The target is a peptide ABC transporter substrate-binding protein from Gammaproteobacteria, possibly a single domain of it.

Target sequence: MRMRESDWKVFKRIRALALERFSQRILDECREICMKQTSSAHERYLELFRLIHERDKLIAAAFDRFSRSSAYMSLRLIRSMNLLTDAEVAELSAEAQEVTDPEG

Starting nanobody, numbered sequentially like the target: QVQLAETGGGLVQPGGARTLSCAASESILSFSVVGWYRQAPGKPRELVAEIFRYGYTNYGDSLKGRFTISRDNAANTVNLQMNNLAPEDTALYYCNALPIENEDGDDYWGQGTQVTVSS

Folding the sequences together gives this model.
């Protein structure tokens, strides 16, 4: 199903906001690892390495397919990760909100 | 306008190997994901393998480690190494790429290269 042009314009903007929010969450997680006083430096490095690799898979799934054909799947994943406000979701058409509802 | 060109197809005997290459008119580092898809007659197009800009790879479920995707920055190609080929691998193989900056929202596809595994 082809996305409406108005929904594509909204998607481009709210996707960028969501990516920034997710990126900040990842950076916060990285900071917590770096500051662990109960772990050696080598252990913290290994944990950070694993975290970045695991989070990169989520970025790839939700954000890296940036196209009209993938937009609904991307939106469904982004919404499931709680990266959008209710107001941002409400800017989408009713159809787009229904098909991208992570609970529906 | 991004253009993709596939090479490396042809006739292969069962158990054989083949490398497909996807060349792009722009740097392959300008894409967030480049992938290989295939379509056998009468079947839907399916994902074979894809590689993301940061190096993460993803493979279709039925390939059982026989196929490997890689990026060759010097050659500006994304390659699909296919090993232990069987008749069910016969298909038209397509390259697909998605730009990092994709204002228009379009996917880019090559014309495809045929791989035929003889019985």
């Amino acid at each position: 199903m082809r996305m409406r042009e108005s929904d594509w314009k909204v998607f481009k903007r709210i996707r960028a906001l969501a990516l920034e929010r997710f990126s900040q969450r990842i950076l916060d997680e990285c900071r917590e690892i770096c500051m662990k006083q109960t772990s050696s430096a080598h252990e913290r490095y290994l944990e950070l390495f694993r975290l970045i690799h695991e989070r990169d898979k989520l970025i790839a799934a939700a954000f890296d397919r940036f196209s009209r054909s993938s937009a609904y799947m991307s939106l469904r994943l982004i919404r499931s990760m709680n990266l959008l406000t209710d107001a941002e979701v409400a800017e989408l058409s009713a159809e787009a909100q229904e098909v991208t509802d992570p609970e529906g | 306008q991004v253009q993709l060109a596939e090479t490396g197809g042809g006739l292969v005997q069962p158990g054989g190997a083949r490398t497909l290459s996807c060349a792009a008119s722009e740097s392959i580092l300008s894409f967030s994901v480049v992938g290989w898809y295939r379509q056998a007659p009468g079947k839907p197009r399916e994902l074979v393998a894809e590689i993301f800009r940061y190096g993460y790879t993803n493979y279709g479920d039925s390939l059982k480690g026989r196929f490997t995707i890689s990026r060759d920055n010097a050659a500006n190609t994304v390659n699909l190494q296919m090993n232990n080929l069987a008749p069910e691998d016969t298909a038209l193989y397509y390259c697909n790429a998605l730009p990092i900056e994709n204002e228009d929202g379009d996917d880019y596809w090559g014309q495809g290269t045929q791989v035929t595994v003889s019985s």

All structures here are computed, and whether a substitution helps, harms or preserves binding is a prediction, not a measurement.

Candidate 1 makes the substitution G105->A in the binder's CDR3 and is far less likely to bind, by the model. G105 forms a backbone-to-backbone hydrogen bond with target R68, whereas the alanine variant has no reliable placement on the target. Such a close approach may leave no room for a methyl group, or may need backbone angles that favor glycine.

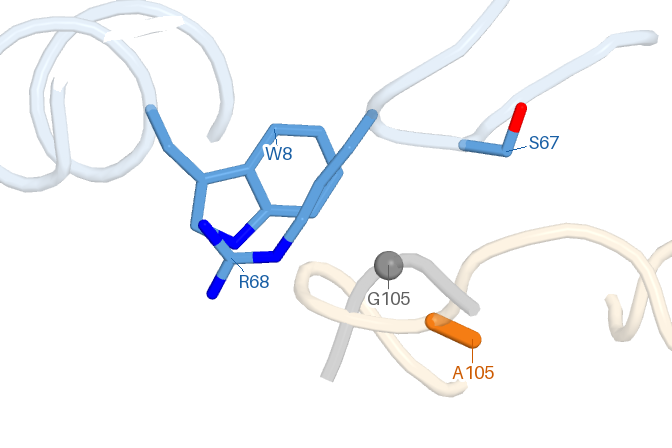
G105->A overlaid on the template's pose near target W8, S67 and R68, with the old side chain gray, the new one orange and the target blue. Throughout, dashed lines are the polar contacts of just the one model drawn; the text goes by what most predictions agree on, which may be fewer bonds.

Candidate 2 combines F52->W in CDR2 with N102->L and G105->Q in CDR3, which is predicted to be very damaging. In the template, still the starting design, F52 rests against target A60 and D64, and N102 touches target F66 and hydrogen-bonds to its backbone. Leucine's side chain cannot make that bond, and no dependable complex emerges. Losing the glycine might be enough by itself.

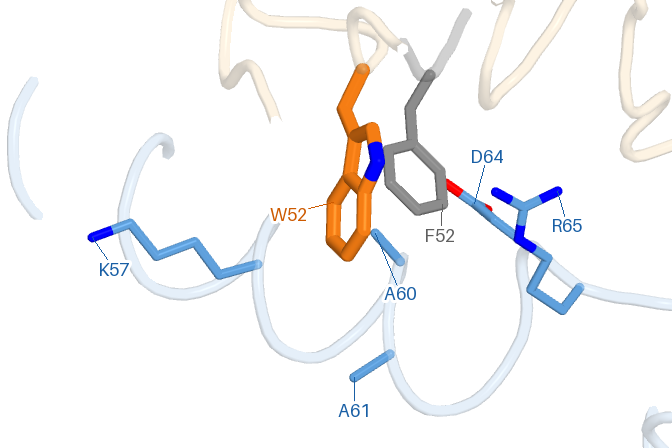
F52->W beside target A60, D64 and R65.

In candidate 3, the CDR1 substitution S32->H is expected to hurt badly. The small serine lies against target D64 and hydrogen-bonds to its backbone. With histidine, the model cannot settle on a binding mode, perhaps because the ring is too bulky here.

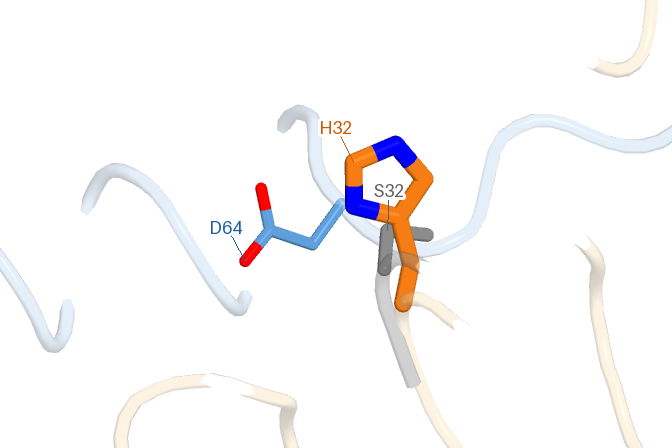
S32->H beside target D64.

Candidate 4 carries L98->H in CDR3 and is predicted to be advantageous. Leucine contacts only target R65, while histidine also reaches target S67 and hydrogen-bonds to it. Binder V33 now touches R65, binder D107 trades its hydrogen bond to S67 for packing, and binder E103 stops packing against target K12. A flat ring spanning R65 and S67 seems to suit this loop, and the candidate becomes the template.

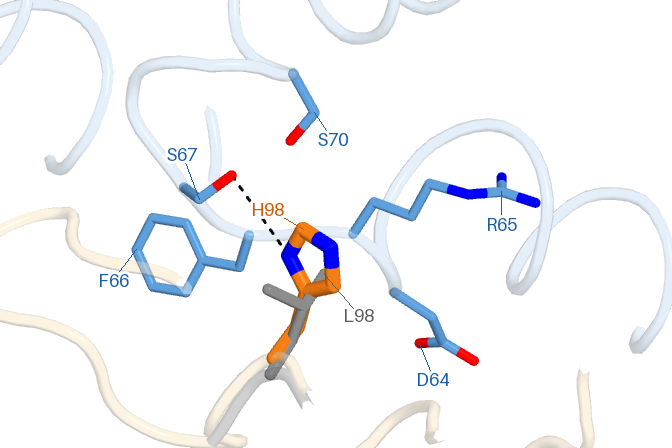
L98->H beside target R65, F66 and S67.

With S32->A, E103->W and G105->Q, candidate 5 is much less likely to bind, by the model. Binder E103 forms a salt bridge with target K12, and its backbone hydrogen-bonds to target W8 and K12. Tryptophan removes the charge, and alanine removes the hydroxyl at 32. No trustworthy pose results, but with G105 also replaced, neither change can be singled out.

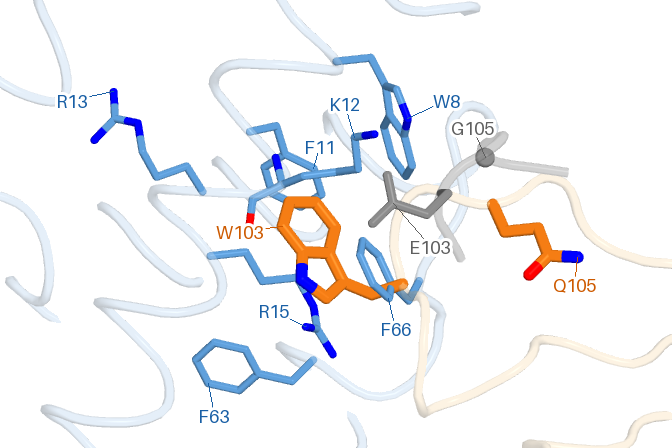
E103->W and G105->Q overlaid on the template's pose near target W8, K12 and F66.

Candidate 6, F52->A, is predicted to be severely damaging. The phenyl ring covers target A60 and D64, and without it the model finds no convincing complex. Alanine probably leaves too much of that surface uncovered.

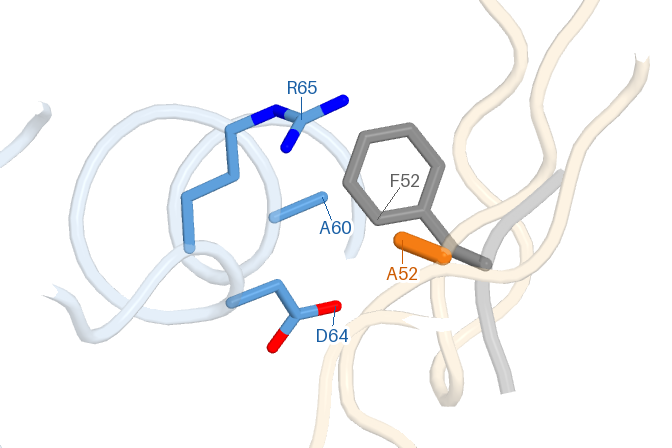
F52->A beside target A60, D64 and R65.

Candidate 7 brings together V33->K, Y54->I and N102->S, a set expected to hurt greatly. Binder V33 sits against target R65, Y54 only grazes target D56, and N102 bonds to the backbone of target F66. Lysine could repel R65, and serine may be too short to reach F66, but the variant's placement is too uncertain to tell.

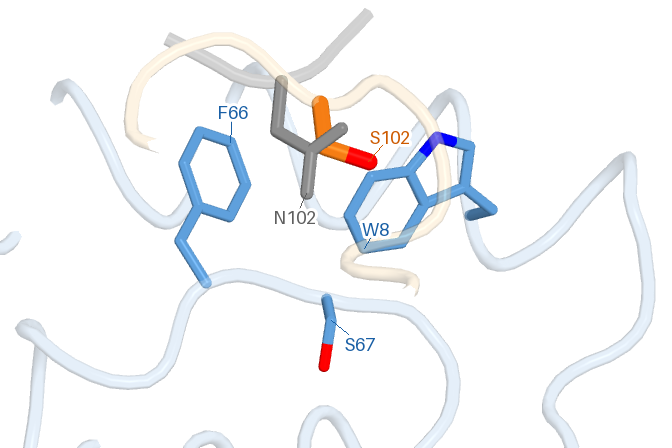
N102->S overlaid on the template's pose near target W8, F66 and S67.

F52->R, H98->N and E103->D make candidate 8 less likely to bind, by the model. R52 keeps phenylalanine's contacts and adds a salt bridge to target D64, and D103 preserves glutamate's interactions. N98 still hydrogen-bonds to target S67 but no longer packs against it, and binder Y56 loses touch with target A60. The added charge pair may not repay the lost packing, though the substitutions' effects cannot be separated.

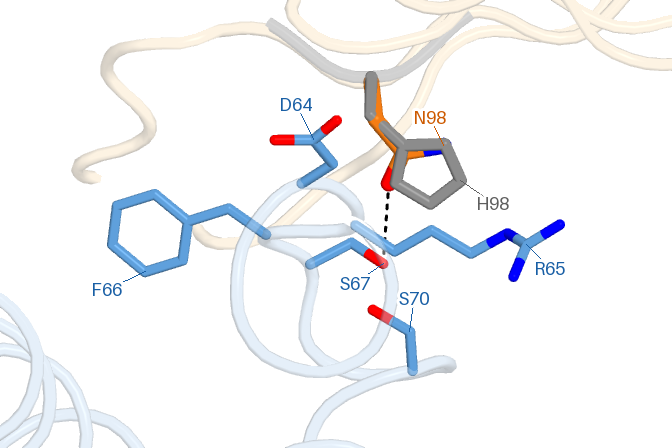
H98->N beside target R65, F66 and S67.

For candidate 9, S32->G is expected to help. Glycine gives up serine's hydrogen bond and only brushes target D64, so the contacts do not explain the gain. Given the result with histidine, CDR1 may benefit from less bulk or more backbone freedom here. G32 joins H98 in the template.

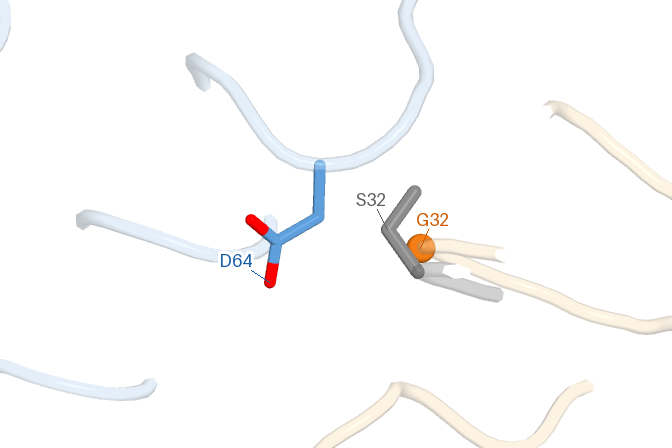
S32->G beside target D64.

Candidate 10 has D104->N in CDR3, which is predicted to be tolerated, with essentially no change. Both residues hydrogen-bond to target R68 through their own backbone, which may be why the charge matters little. The template keeps D104.

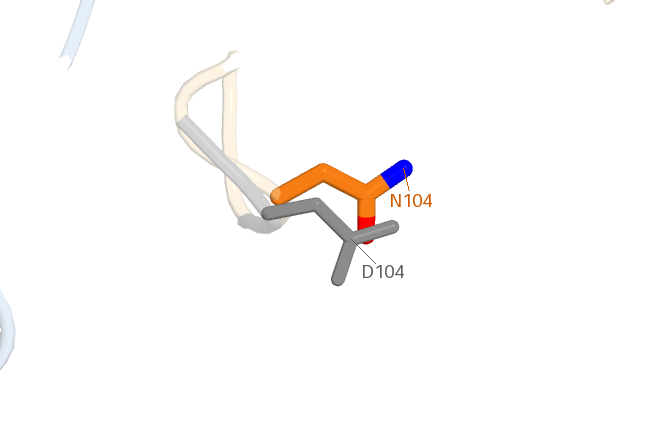
D104->N, with no target residue close enough to be drawn.

In candidate 11, G105->L is predicted to be highly damaging. Glycine's backbone pairing with target R68 gives way to an unresolved binding mode. As with alanine, this suggests that the position cannot accommodate a side chain.

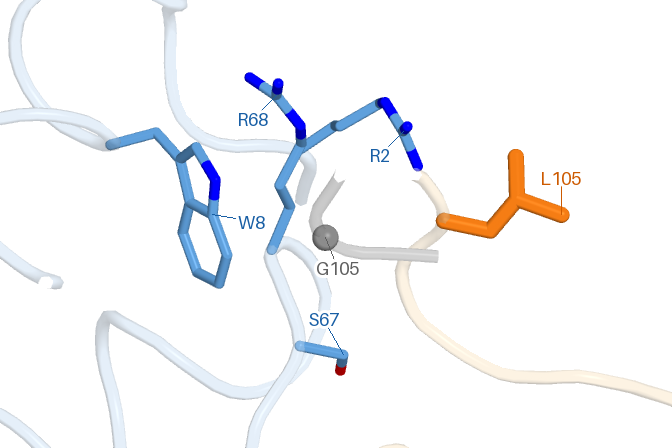
G105->L overlaid on the template's pose near target W8, S67 and R68.

Candidate 12 introduces Y54->R in CDR2 with H98->F and I100->L in CDR3, and is more likely to bind, by the model. Where tyrosine hardly reached target D56, R54 forms salt bridges with target D56 and D64 and lies against I59, A60 and D64. A long, positive side chain is a natural match for these aspartates.

F98 gives up the hydrogen bond to target S67 but packs against both R65 and S67, while L100, like isoleucine, just skims target F66. Binder V33 gains contact with target D64, and binder Y56 now touches and hydrogen-bonds to target D56. Credit cannot be divided from this comparison, and all three substitutions enter the template.

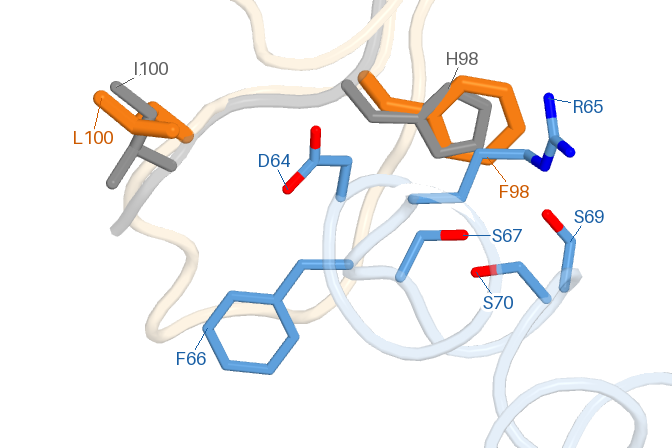
H98->F and I100->L near target R65, F66 and S67.

Candidate 13 makes V33->Y in CDR1, which is expected to hurt. Valine nestles against target D64 and R65, whereas tyrosine scarcely meets either. Binder F52 gains contact with R65 and binder F98 with target F66, but binder R54 stops packing against target I59 and D64. The larger ring appears to disturb the fit of its neighbors.

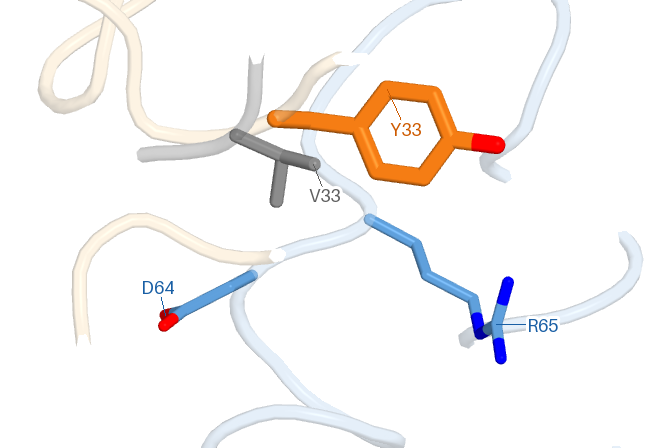
V33->Y beside target D64 and R65.

With V33->I, candidate 14 is far less likely to bind, by the model. Isoleucine retains valine's contacts with target D64 and R65, and the only loss is the hydrogen bond from binder D107 to target S67. Candidate 4 lost that bond too, so the contacts do not account for so large a drop.

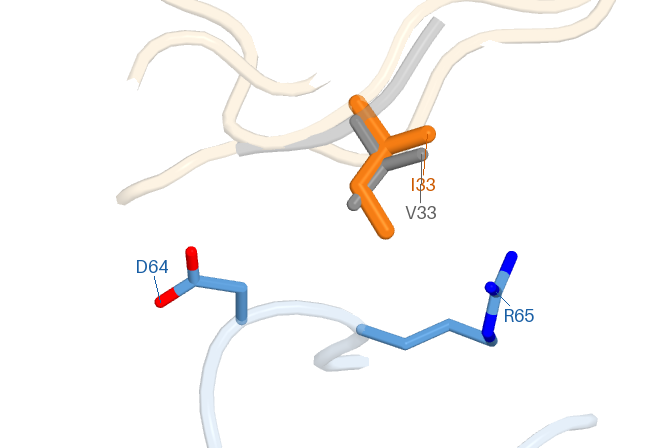
V33->I beside target D64 and R65.

R54->A, in candidate 15, is predicted to be damaging. Alanine loses the salt bridges and packing and has only marginal contact with target D56, while binder D107 again loses its bond to target S67. This isolated change supports a contribution from the arginine, through charge, packing or both.

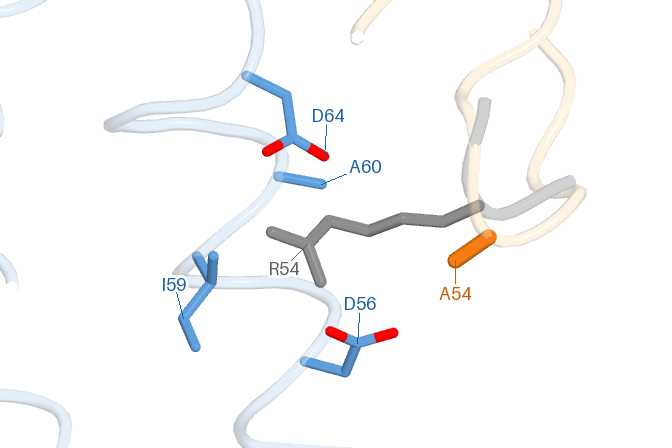
R54->A beside target D56, I59, A60 and D64.

Candidate 16 combines G32->R, G105->V and D106->A and is expected to hurt severely. It adds bulk beside target D64, replaces the glycine paired with target R68, and removes the salt bridge from binder D106 to target R2. No credible complex is found, and any of these changes could contribute.

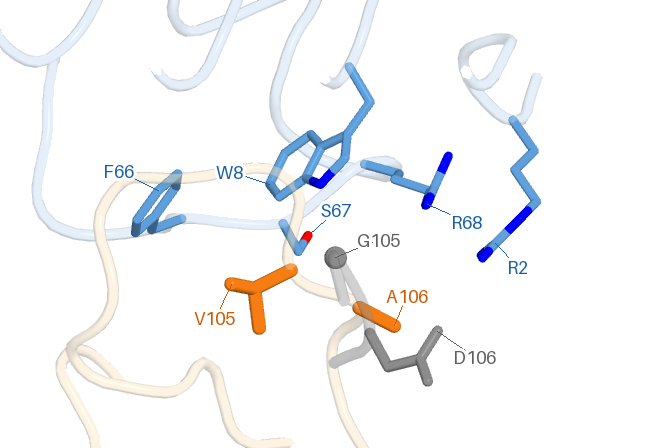
G105->V and D106->A overlaid on the template's pose near target R2, S67 and R68.

The best design overall is candidate 12, which carries S32->G, Y54->R, L98->F and I100->L. By the model, it is far more likely to bind than the starting nanobody, and its interface is predicted with confidence.

Final sequence: QVQLAETGGGLVQPGGARTLSCAASESILSFGVVGWYRQAPGKPRELVAEIFRRGYTNYGDSLKGRFTISRDNAANTVNLQMNNLAPEDTALYYCNAFPLENEDGDDYWGQGTQVTVSS

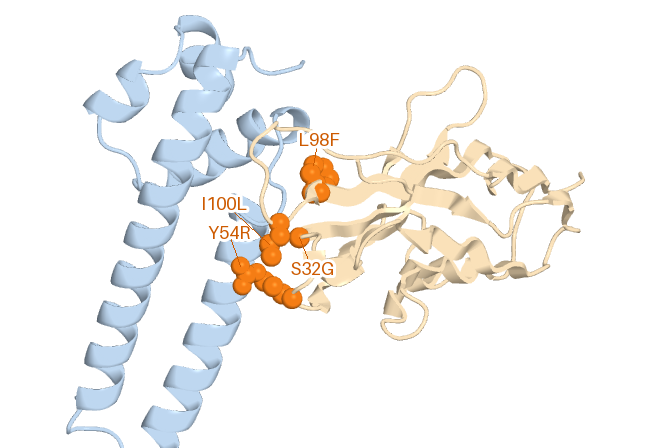
The final complex, with the target pale blue, the binder pale orange and the side chains that differ from the start as orange spheres.

For this target, the predictions favor a CDR2 that covers the stretch from D56 to D64. That means arginine at binder position 54 between the aspartates, phenylalanine at 52 over target A60 and D64, and the retained tyrosine at 56. Around target D64 and R65, they favor compact CDR1 residues, glycine at 32 and valine at 33. An aromatic ring at 98 suits target R65 and S67.

In CDR3, the predictions favor glycine at 105 against the backbone of target R68, while 104 accepts aspartate or asparagine. The best design also pairs binder E50, E103 and D106 with target R65, K12 and R2, respectively, and hydrogen-bonds binder N102 to target F66 and binder D107 to target S67 and S69, though none of these residues was changed alone. The substitutions predicted to be worth avoiding are any side chain at 105, bulk at 32, anything larger than valine at 33, and truncation at 52 or 54.